# A nanobody against Methanocaldococcus jannaschii thymidylate synthase

The nanobody covers a surface of Methanocaldococcus jannaschii thymidylate synthase built from helices and neighboring loops. Acidic and aromatic side chains dominate one part, while another presents arginines alongside nonpolar residues. All structures and binding effects described here are computed, and none is an experimental measurement.

Target sequence: MVLNINSFYKNCRGEFMRAVFIYHKNNQRMEKFYKNLLNEPDFCRICDDCYNCRGNWTFKNNVKNIVIEEVYEEFVDNPYDYLPELPEGDICIAQLHEDLLYELPLLLKEKGYKALIVPSETPHDLSLALRRDLKRVCSNYNIEFENPKPFCSLEKKEGNEYINKFIDYFKIGKPELEIEVENGLIKDVKVKISAPCGETYYIAKRLKGKAIDDLKEEIANAHHNYPCLASMEMDKELGDTILHKAGYIAFEVVEKALKK

Starting nanobody: EVKLVESGGGLVQPGGSLRLSCAASGFKFDRYAMGWYRQTPGKQRDLVADITRSGETEYGDSVKGRFTISRDNTKNTVYLQMNSLKPEDTAVYYCAANKFDWPEGFDYWGQGTQVTVSS

This is the structural model for those sequences.
Amino acid sequence: MVLNINSFYKNCRGEFMRAVFIYHKNNQRMEKFYKNLLNEPDFCRICDDCYNCRGNWTFKNNVKNIVIEEVYEEFVDNPYDYLPELPEGDICIAQLHEDLLYELPLLLKEKGYKALIVPSETPHDLSLALRRDLKRVCSNYNIEFENPKPFCSLEKKEGNEYINKFIDYFKIGKPELEIEVENGLIKDVKVKISAPCGETYYIAKRLKGKAIDDLKEEIANAHHNYPCLASMEMDKELGDTILHKAGYIAFEVVEKALKK
Amino acid sequence: EVKLVESGGGLVQPGGSLRLSCAASGFKFDRYAMGWYRQTPGKQRDLVADITRSGETEYGDSVKGRFTISRDNTKNTVYLQMNSLKPEDTAVYYCAANKFDWPEGFDYWGQGTQVTVSS
């Protein structure tokens, strides 16, 4: 038996967080977010010269996924034909057909969940009307709610005790880097918080050894070469594509780290 | 065929009240957000009020506290109660239904009903 040190996380307060991902079969984006937290050796296969920039960690004992059958009909008359009984958990990450998602907060309340995250990776992942409904219903149930668009835009905010803990515990959300510079060159890049898709580790690898005066093209190339599955479709709320928003986040994060 | 039919418009004195109704058919009404928009000649349509499937409401700033949107899913009808009417409220009022959240991308629009507030 090989001990996994991430399964025995040091938490000064003894806290242990459980996250449940619920999504439809063939949802590659949600599958990738879940698998990123498993960190199995075959998760990232981009580099010919891989040196395991992600390191040896896993949250396999902290996360579960629930895969729901695909919904082909436009409307679901009985959402509970699809929705199972939920396991015990602290936080739910969900992307579902809207008739199913509409019912989800009640199931979360009944199982004592404290937060719901519904990421939008496409313009169609969550309607603005349902977002308003979910925000209100979750508030009435004392469940924290966020709809990051994209998921890598998720950051801490006042009042989001459990979502803030999620970001700190799993180290995913809006990326945070520490960059060590010597003689105008990037000596090392430490990933403090990764994008939920895992791109931040790849960006960190690509930045090592580069001049700090010439990073914009390098970051853009890294973002395009990484299989970020965010949509290239125009999102009217953003006034841009969600993929471009993710790229701008990557720029912002690196620039913030250089400023210290 | 989808239909949204507004009624209840007309001429009213300043300070008066009107109740608009929008009867909907041809789609699963209880699965849509519903709204009222208004337009004066030469201007874009402005949000008056909207209401979600669960009954959460939003109002344009100029009508907050005076107008109330409501819905009755058993009658497939959305209402706009307009109180303390002002001449600035004169417009064509449109009922709209939206499953997808584009400002210009409401799935269905009614033909409109005229509201005129004049002494």

Numbering is sequential along each chain and follows no antibody scheme. Initially, the binder's CDR1 loop lies against target Phe75, CDR2 reaches from Asp99 and Tyr102 to the helix bearing Arg132, Asp133 and Arg136, and CDR3 meets Phe75, Ser127, Leu128 and Lys236. Each variant is compared with the working design, the best sequence up to that point.

## CDR3 between target Phe75 and Arg132

Changing binder Asp101 to Lys is predicted to destabilize the complex. The aspartate rests against target Ser127 and Leu128 and hydrogen bonds to the Leu128 backbone. With lysine, the binder cannot be placed reliably, so there are no new contacts to examine. A positive charge may be poorly suited to the neighborhood of target Arg132. Asp101 stays.

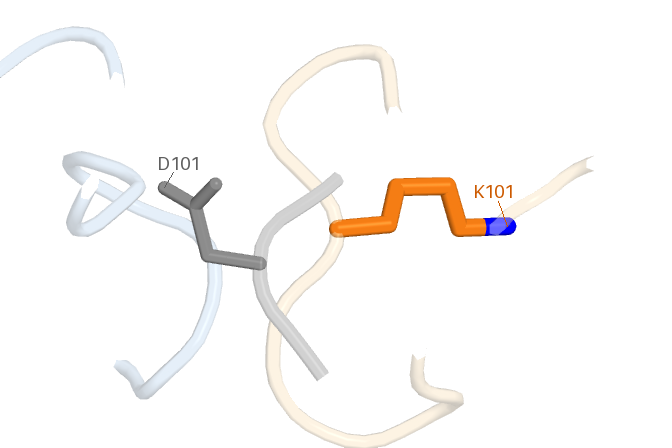
Binder Asp101 to Lys is shown with the old binder overlaid on the new pose, the old side chain gray and the new one orange, and no target residue (blue in other close-ups) near enough to draw. Throughout, dashed lines are the polar contacts of just the one model drawn; the description keeps to bonds found in a majority of the models.

Binder Lys99 to Val is computed to be roughly neutral. Lysine lies against target Phe75, whereas valine finds no consistent partner, and contacts elsewhere are both gained and lost. The lysine apparently contributes little in this setting, and the working design is unchanged.

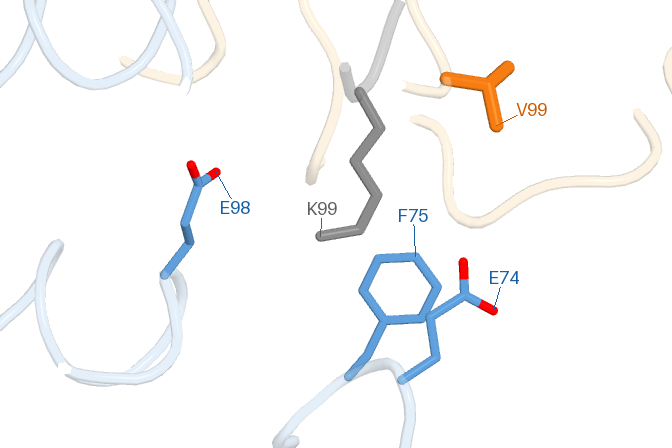
Binder Lys99 to Val is shown with target Glu74, Phe75 and Glu98.

Binder Asp101 to Met is predicted to stabilize the complex greatly. The position gives up its contacts with target Ser127 and Leu128, including the hydrogen bond, and settles against Ala129 and Arg132. Binder Glu56 also moves its salt bridge from target Arg136 to Arg132. Methionine is long and flexible like lysine but uncharged, so it probably suits the alanine methyl group and the hydrocarbon stem of the arginine. Met101 enters the working design.

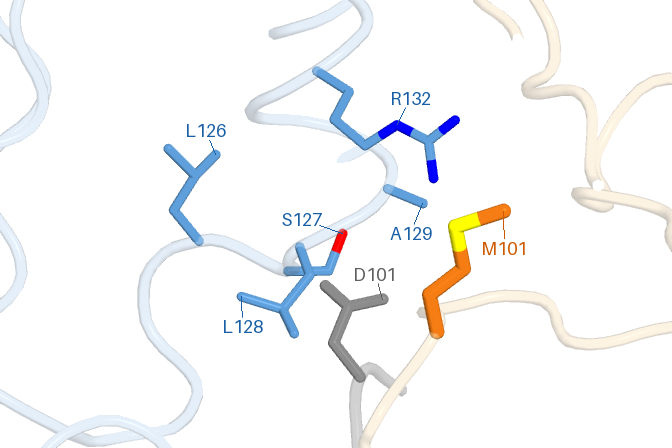
Binder Asp101 to Met is shown with target Leu126, Ser127, Leu128, Ala129 and Arg132.

## The Phe75 loop and the nearby helices

Together, binder Lys28 to Val and Ser54 to Glu are computed to be strongly unfavorable. Lys28 contacts target Phe75 and forms a salt bridge with Asp77, while Ser54 sits against Tyr102 and hydrogen bonds to Asp133 and Arg136. The variant yields no trustworthy binding geometry. Valine cannot make a salt bridge, and glutamate could crowd or repel Asp133, but these possibilities cannot be separated. Neither mutation is kept.

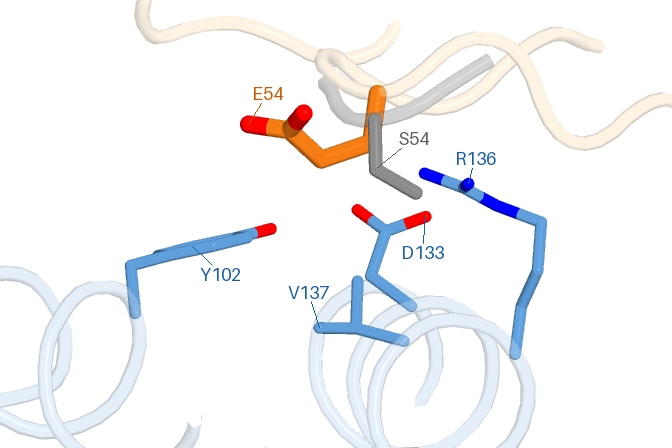
Binder Ser54 to Glu is shown with target Tyr102, Asp133, Arg136 and Val137.

With binder Lys28 to Arg, predicted stability is essentially unchanged. Arginine reproduces both the contact with target Phe75 and the salt bridge to Asp77, which suggests that either long, positive side chain serves here. The working design retains lysine.

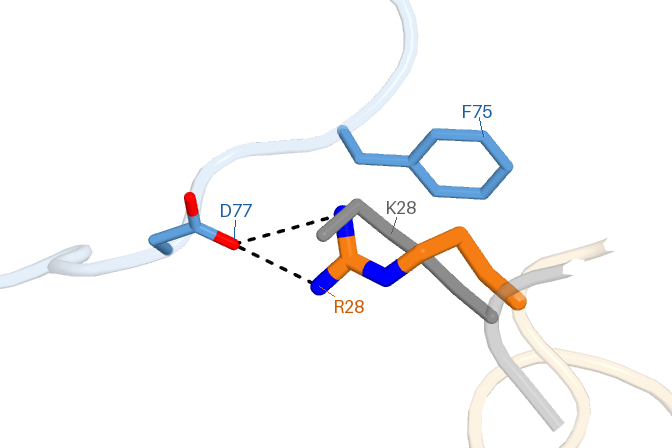
Binder Lys28 to Arg is shown with target Phe75 and Asp77.

Combining binder Arg31 to Lys in CDR1 with Lys99 to Pro in CDR3 is predicted to destabilize the complex severely. Lys31 preserves the interactions with target Phe75, Asp99 and the Val76 backbone. Pro99 still touches Phe75 but lacks the salt bridge to target Glu74 that Lys99 makes in the current working design. Proline also restricts the backbone and might reshape CDR3, although the loss cannot be assigned to either mutation alone. Both are discarded.

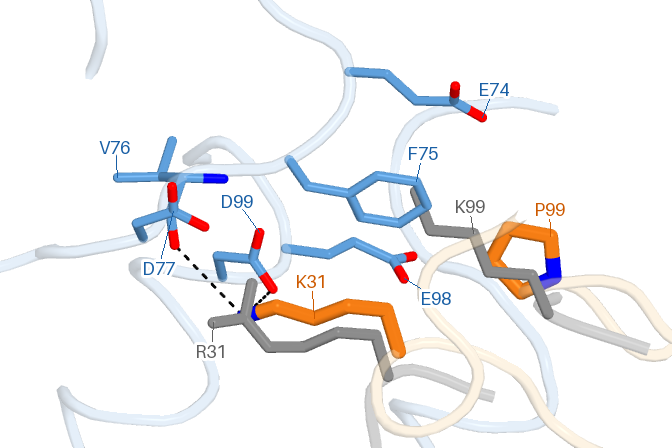
Binder Arg31 to Lys and Lys99 to Pro are shown with target Glu74 through Asp77, Glu98 and Asp99.

Combining binder Lys99 to Arg with Phe100 to His is computed to be highly favorable. Arg99 maintains the interactions with target Glu74 and Phe75, and adds a hydrogen bond to the Glu74 backbone and a salt bridge to Glu98. His100 hydrogen bonds to Glu98, which phenylalanine only leaned against, while keeping the Ser127 contact and the main-chain hydrogen bonds to Leu128 and Ala129.

Both new side chains offer hydrogen bond donors to an acidic patch, a plausible source of the gain, though their separate contributions are unknown. The pair joins Met101 in the working design.

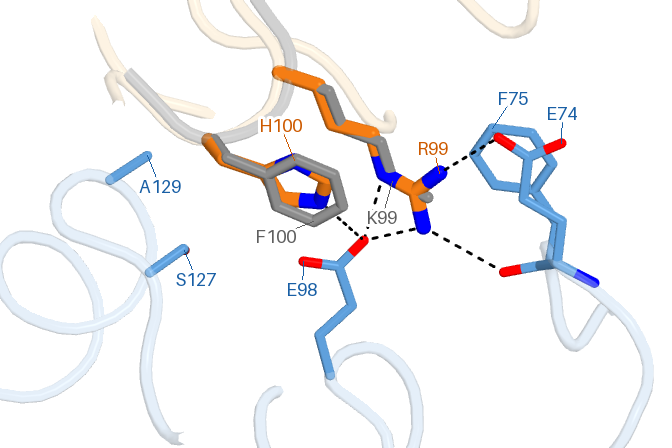
Binder Lys99 to Arg and Phe100 to His are shown with target Glu74, Phe75, Glu98, Ser127 and Ala129.

## CDR2 along the target helices

The mutation of binder Ser54 to Asn is computed to be unfavorable. Asparagine remains against target Tyr102 and Asp133, and its backbone still bonds to Asp133, but the hydrogen bond from the serine hydroxyl is gone. CDR1 also loses contacts with target Phe75, Val76 and Asp77, so the larger residue may shift how the binder sits. Serine is retained.

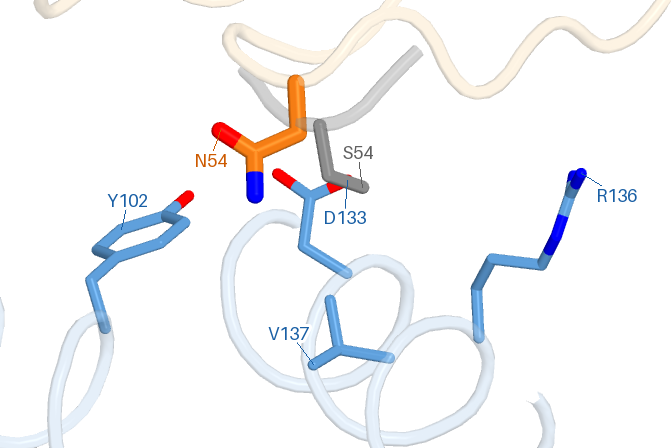
Binder Ser54 to Asn is shown with target Tyr102, Asp133, Arg136 and Val137.

Binder Thr57 to Trp is predicted to destabilize the complex. Both side chains only graze target Arg132. Other CDR2 residues gain contacts while binder Pro103 loses its contact with target Leu128, and these shifts do not clearly explain the result. Thr57 stays.

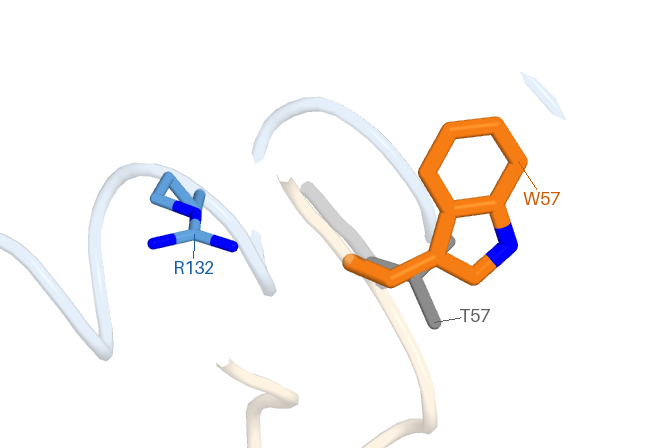
Binder Thr57 to Trp is shown with target Arg132.

For binder Arg53 to Gly, the computed effect is strongly unfavorable. Arginine forms a salt bridge with target Asp99 and lies against Tyr102, and with glycine no dependable pose emerges. Removing the side chain rules out both interactions and may also loosen the loop. The working design keeps Arg53.

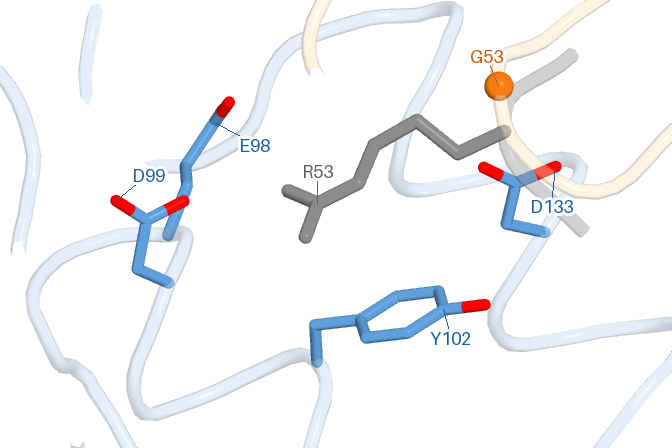
Binder Arg53 to Gly is shown with target Glu98, Asp99, Tyr102 and Asp133.

For binder Ser54 to Gly, the computed effect is favorable. The contact with target Tyr102 and the hydroxyl's bond to Asp133 disappear, but the backbone now hydrogen bonds to Arg136 as well as Asp133. Binder Thr52 also regains its packing against Asp133. Glycine probably lets the loop fit more closely to the helix, which suggests that the trouble with asparagine lies more in its bulk than in the missing hydroxyl. Gly54 is carried forward.

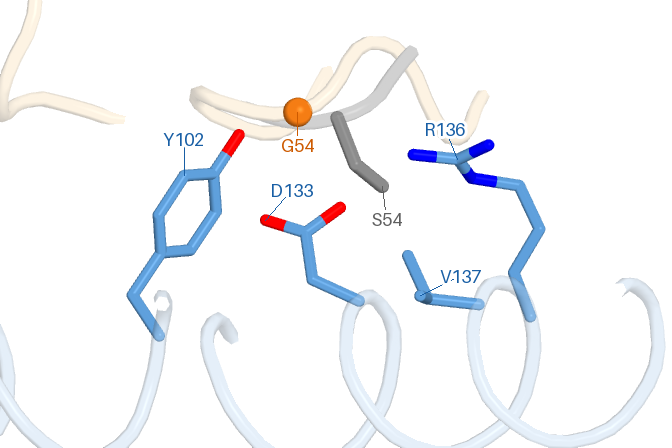
Binder Ser54 to Gly is shown with target Tyr102, Asp133, Arg136 and Val137.

Changing binder Asp50 to Val is predicted to destabilize the complex greatly. Aspartate forms a salt bridge with target Arg132, whereas valine makes no lasting contact. Binder Thr52 also loses its packing against Arg132 and Asp133, and binder Glu56 comes near the like charge of Asp133. The Asp50 salt bridge may therefore help position the whole of CDR2, and the aspartate stays.

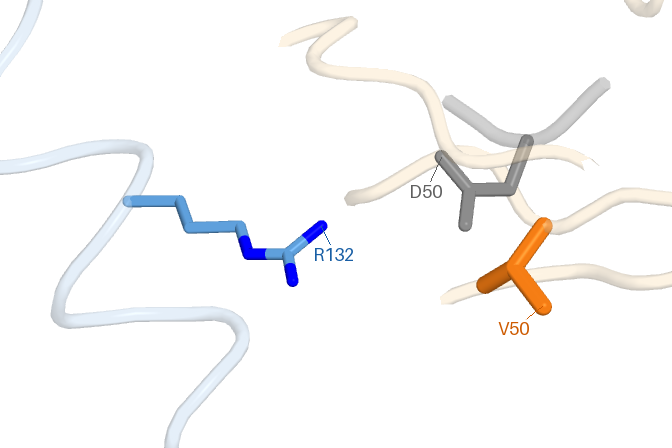
Binder Asp50 to Val is shown with target Arg132.

## Around target Asp99

Binder Arg31 to Tyr is computed to be slightly unfavorable. Tyrosine still contacts target Phe75 and Asp99 and bonds to the Val76 backbone, but the salt bridges to Asp77 and Asp99 give way to a hydrogen bond with Asp77. The preserved contacts, along with a new salt bridge from binder Arg99 to target Asp99, may soften the loss of charge. Arg31 remains.

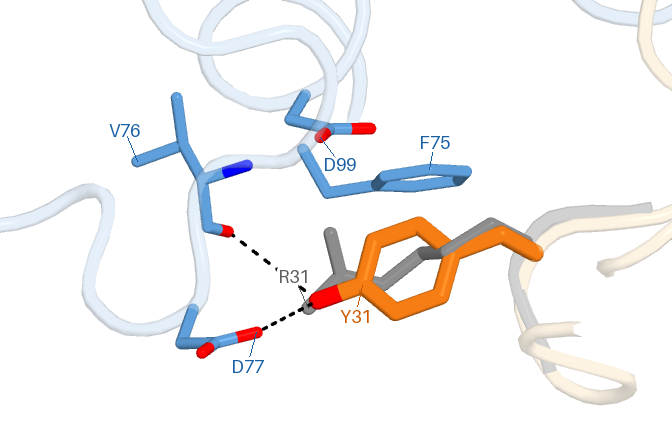
Binder Arg31 to Tyr is shown with target Phe75, Val76, Asp77 and Asp99.

With binder Arg53 to Leu, a large destabilization of the complex is predicted. Leucine cannot replace the salt bridge to target Asp99 and only brushes Tyr102 and Asp133. Binder Arg99 again pairs with Asp99, without making up the difference. Since glycine also fares poorly, this position appears to need the reach and charge of arginine. Leucine is not adopted.

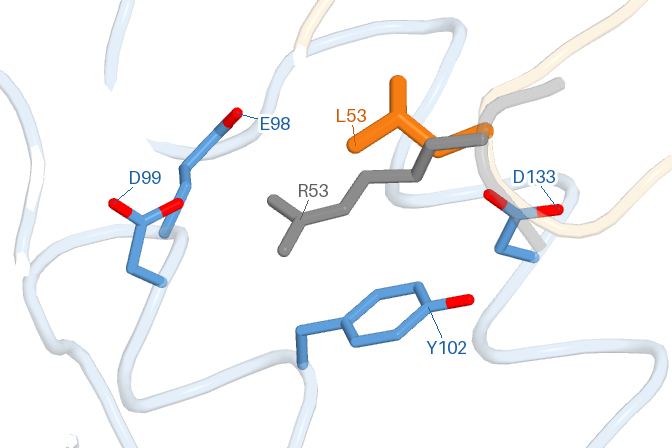
Binder Arg53 to Leu is shown with target Glu98, Asp99, Tyr102 and Asp133.

## The whole interface

The best design of the series carries Ser54 to Gly, Lys99 to Arg, Phe100 to His and Asp101 to Met. Its interface is modelled with confidence and is computed to be far more favorable than that of the starting nanobody.

Final sequence: EVKLVESGGGLVQPGGSLRLSCAASGFKFDRYAMGWYRQTPGKQRDLVADITRGGETEYGDSVKGRFTISRDNTKNTVYLQMNSLKPEDTAVYYCAANRHMWPEGFDYWGQGTQVTVSS

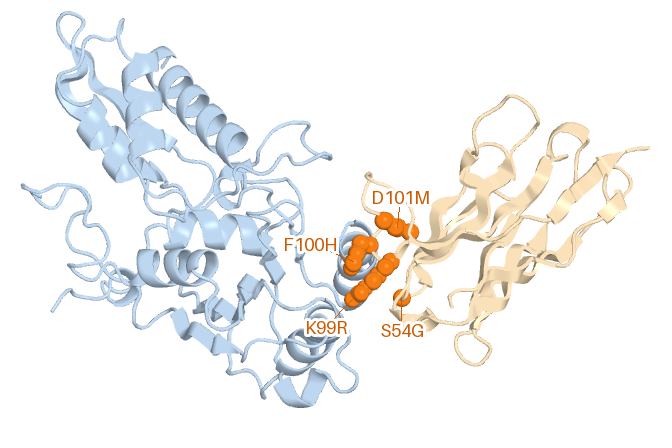
The final complex is shown with the target pale blue, the binder pale orange and the side chains that differ from the start as orange spheres.

The predictions favor a binder that meets the target's acidic region with long, positive side chains. These are Lys or Arg at binder position 28 for target Asp77, Arg31 for Asp77 and Asp99, and especially Arg53 for Asp99 and the neighboring Tyr102. Binder Arg99 and His100 are favored as a pair facing target Glu74 and Glu98.

Around target Arg132, the preferred chemistry is acidic and nonpolar. Binder Asp50 supplies a salt bridge, accompanied by Glu56 and Glu58, which are not varied here, and Met101 covers target Ala129 and Arg132. Binder position 54 does best as glycine, with its backbone bonding to the helix.

The predictions argue against removing the binder's charges at positions 50 and 53, enlarging residue 54, or placing lysine at 101 or tryptophan at 57. Valine at 28 and proline at 99 also warrant caution, although each appears only alongside another mutation.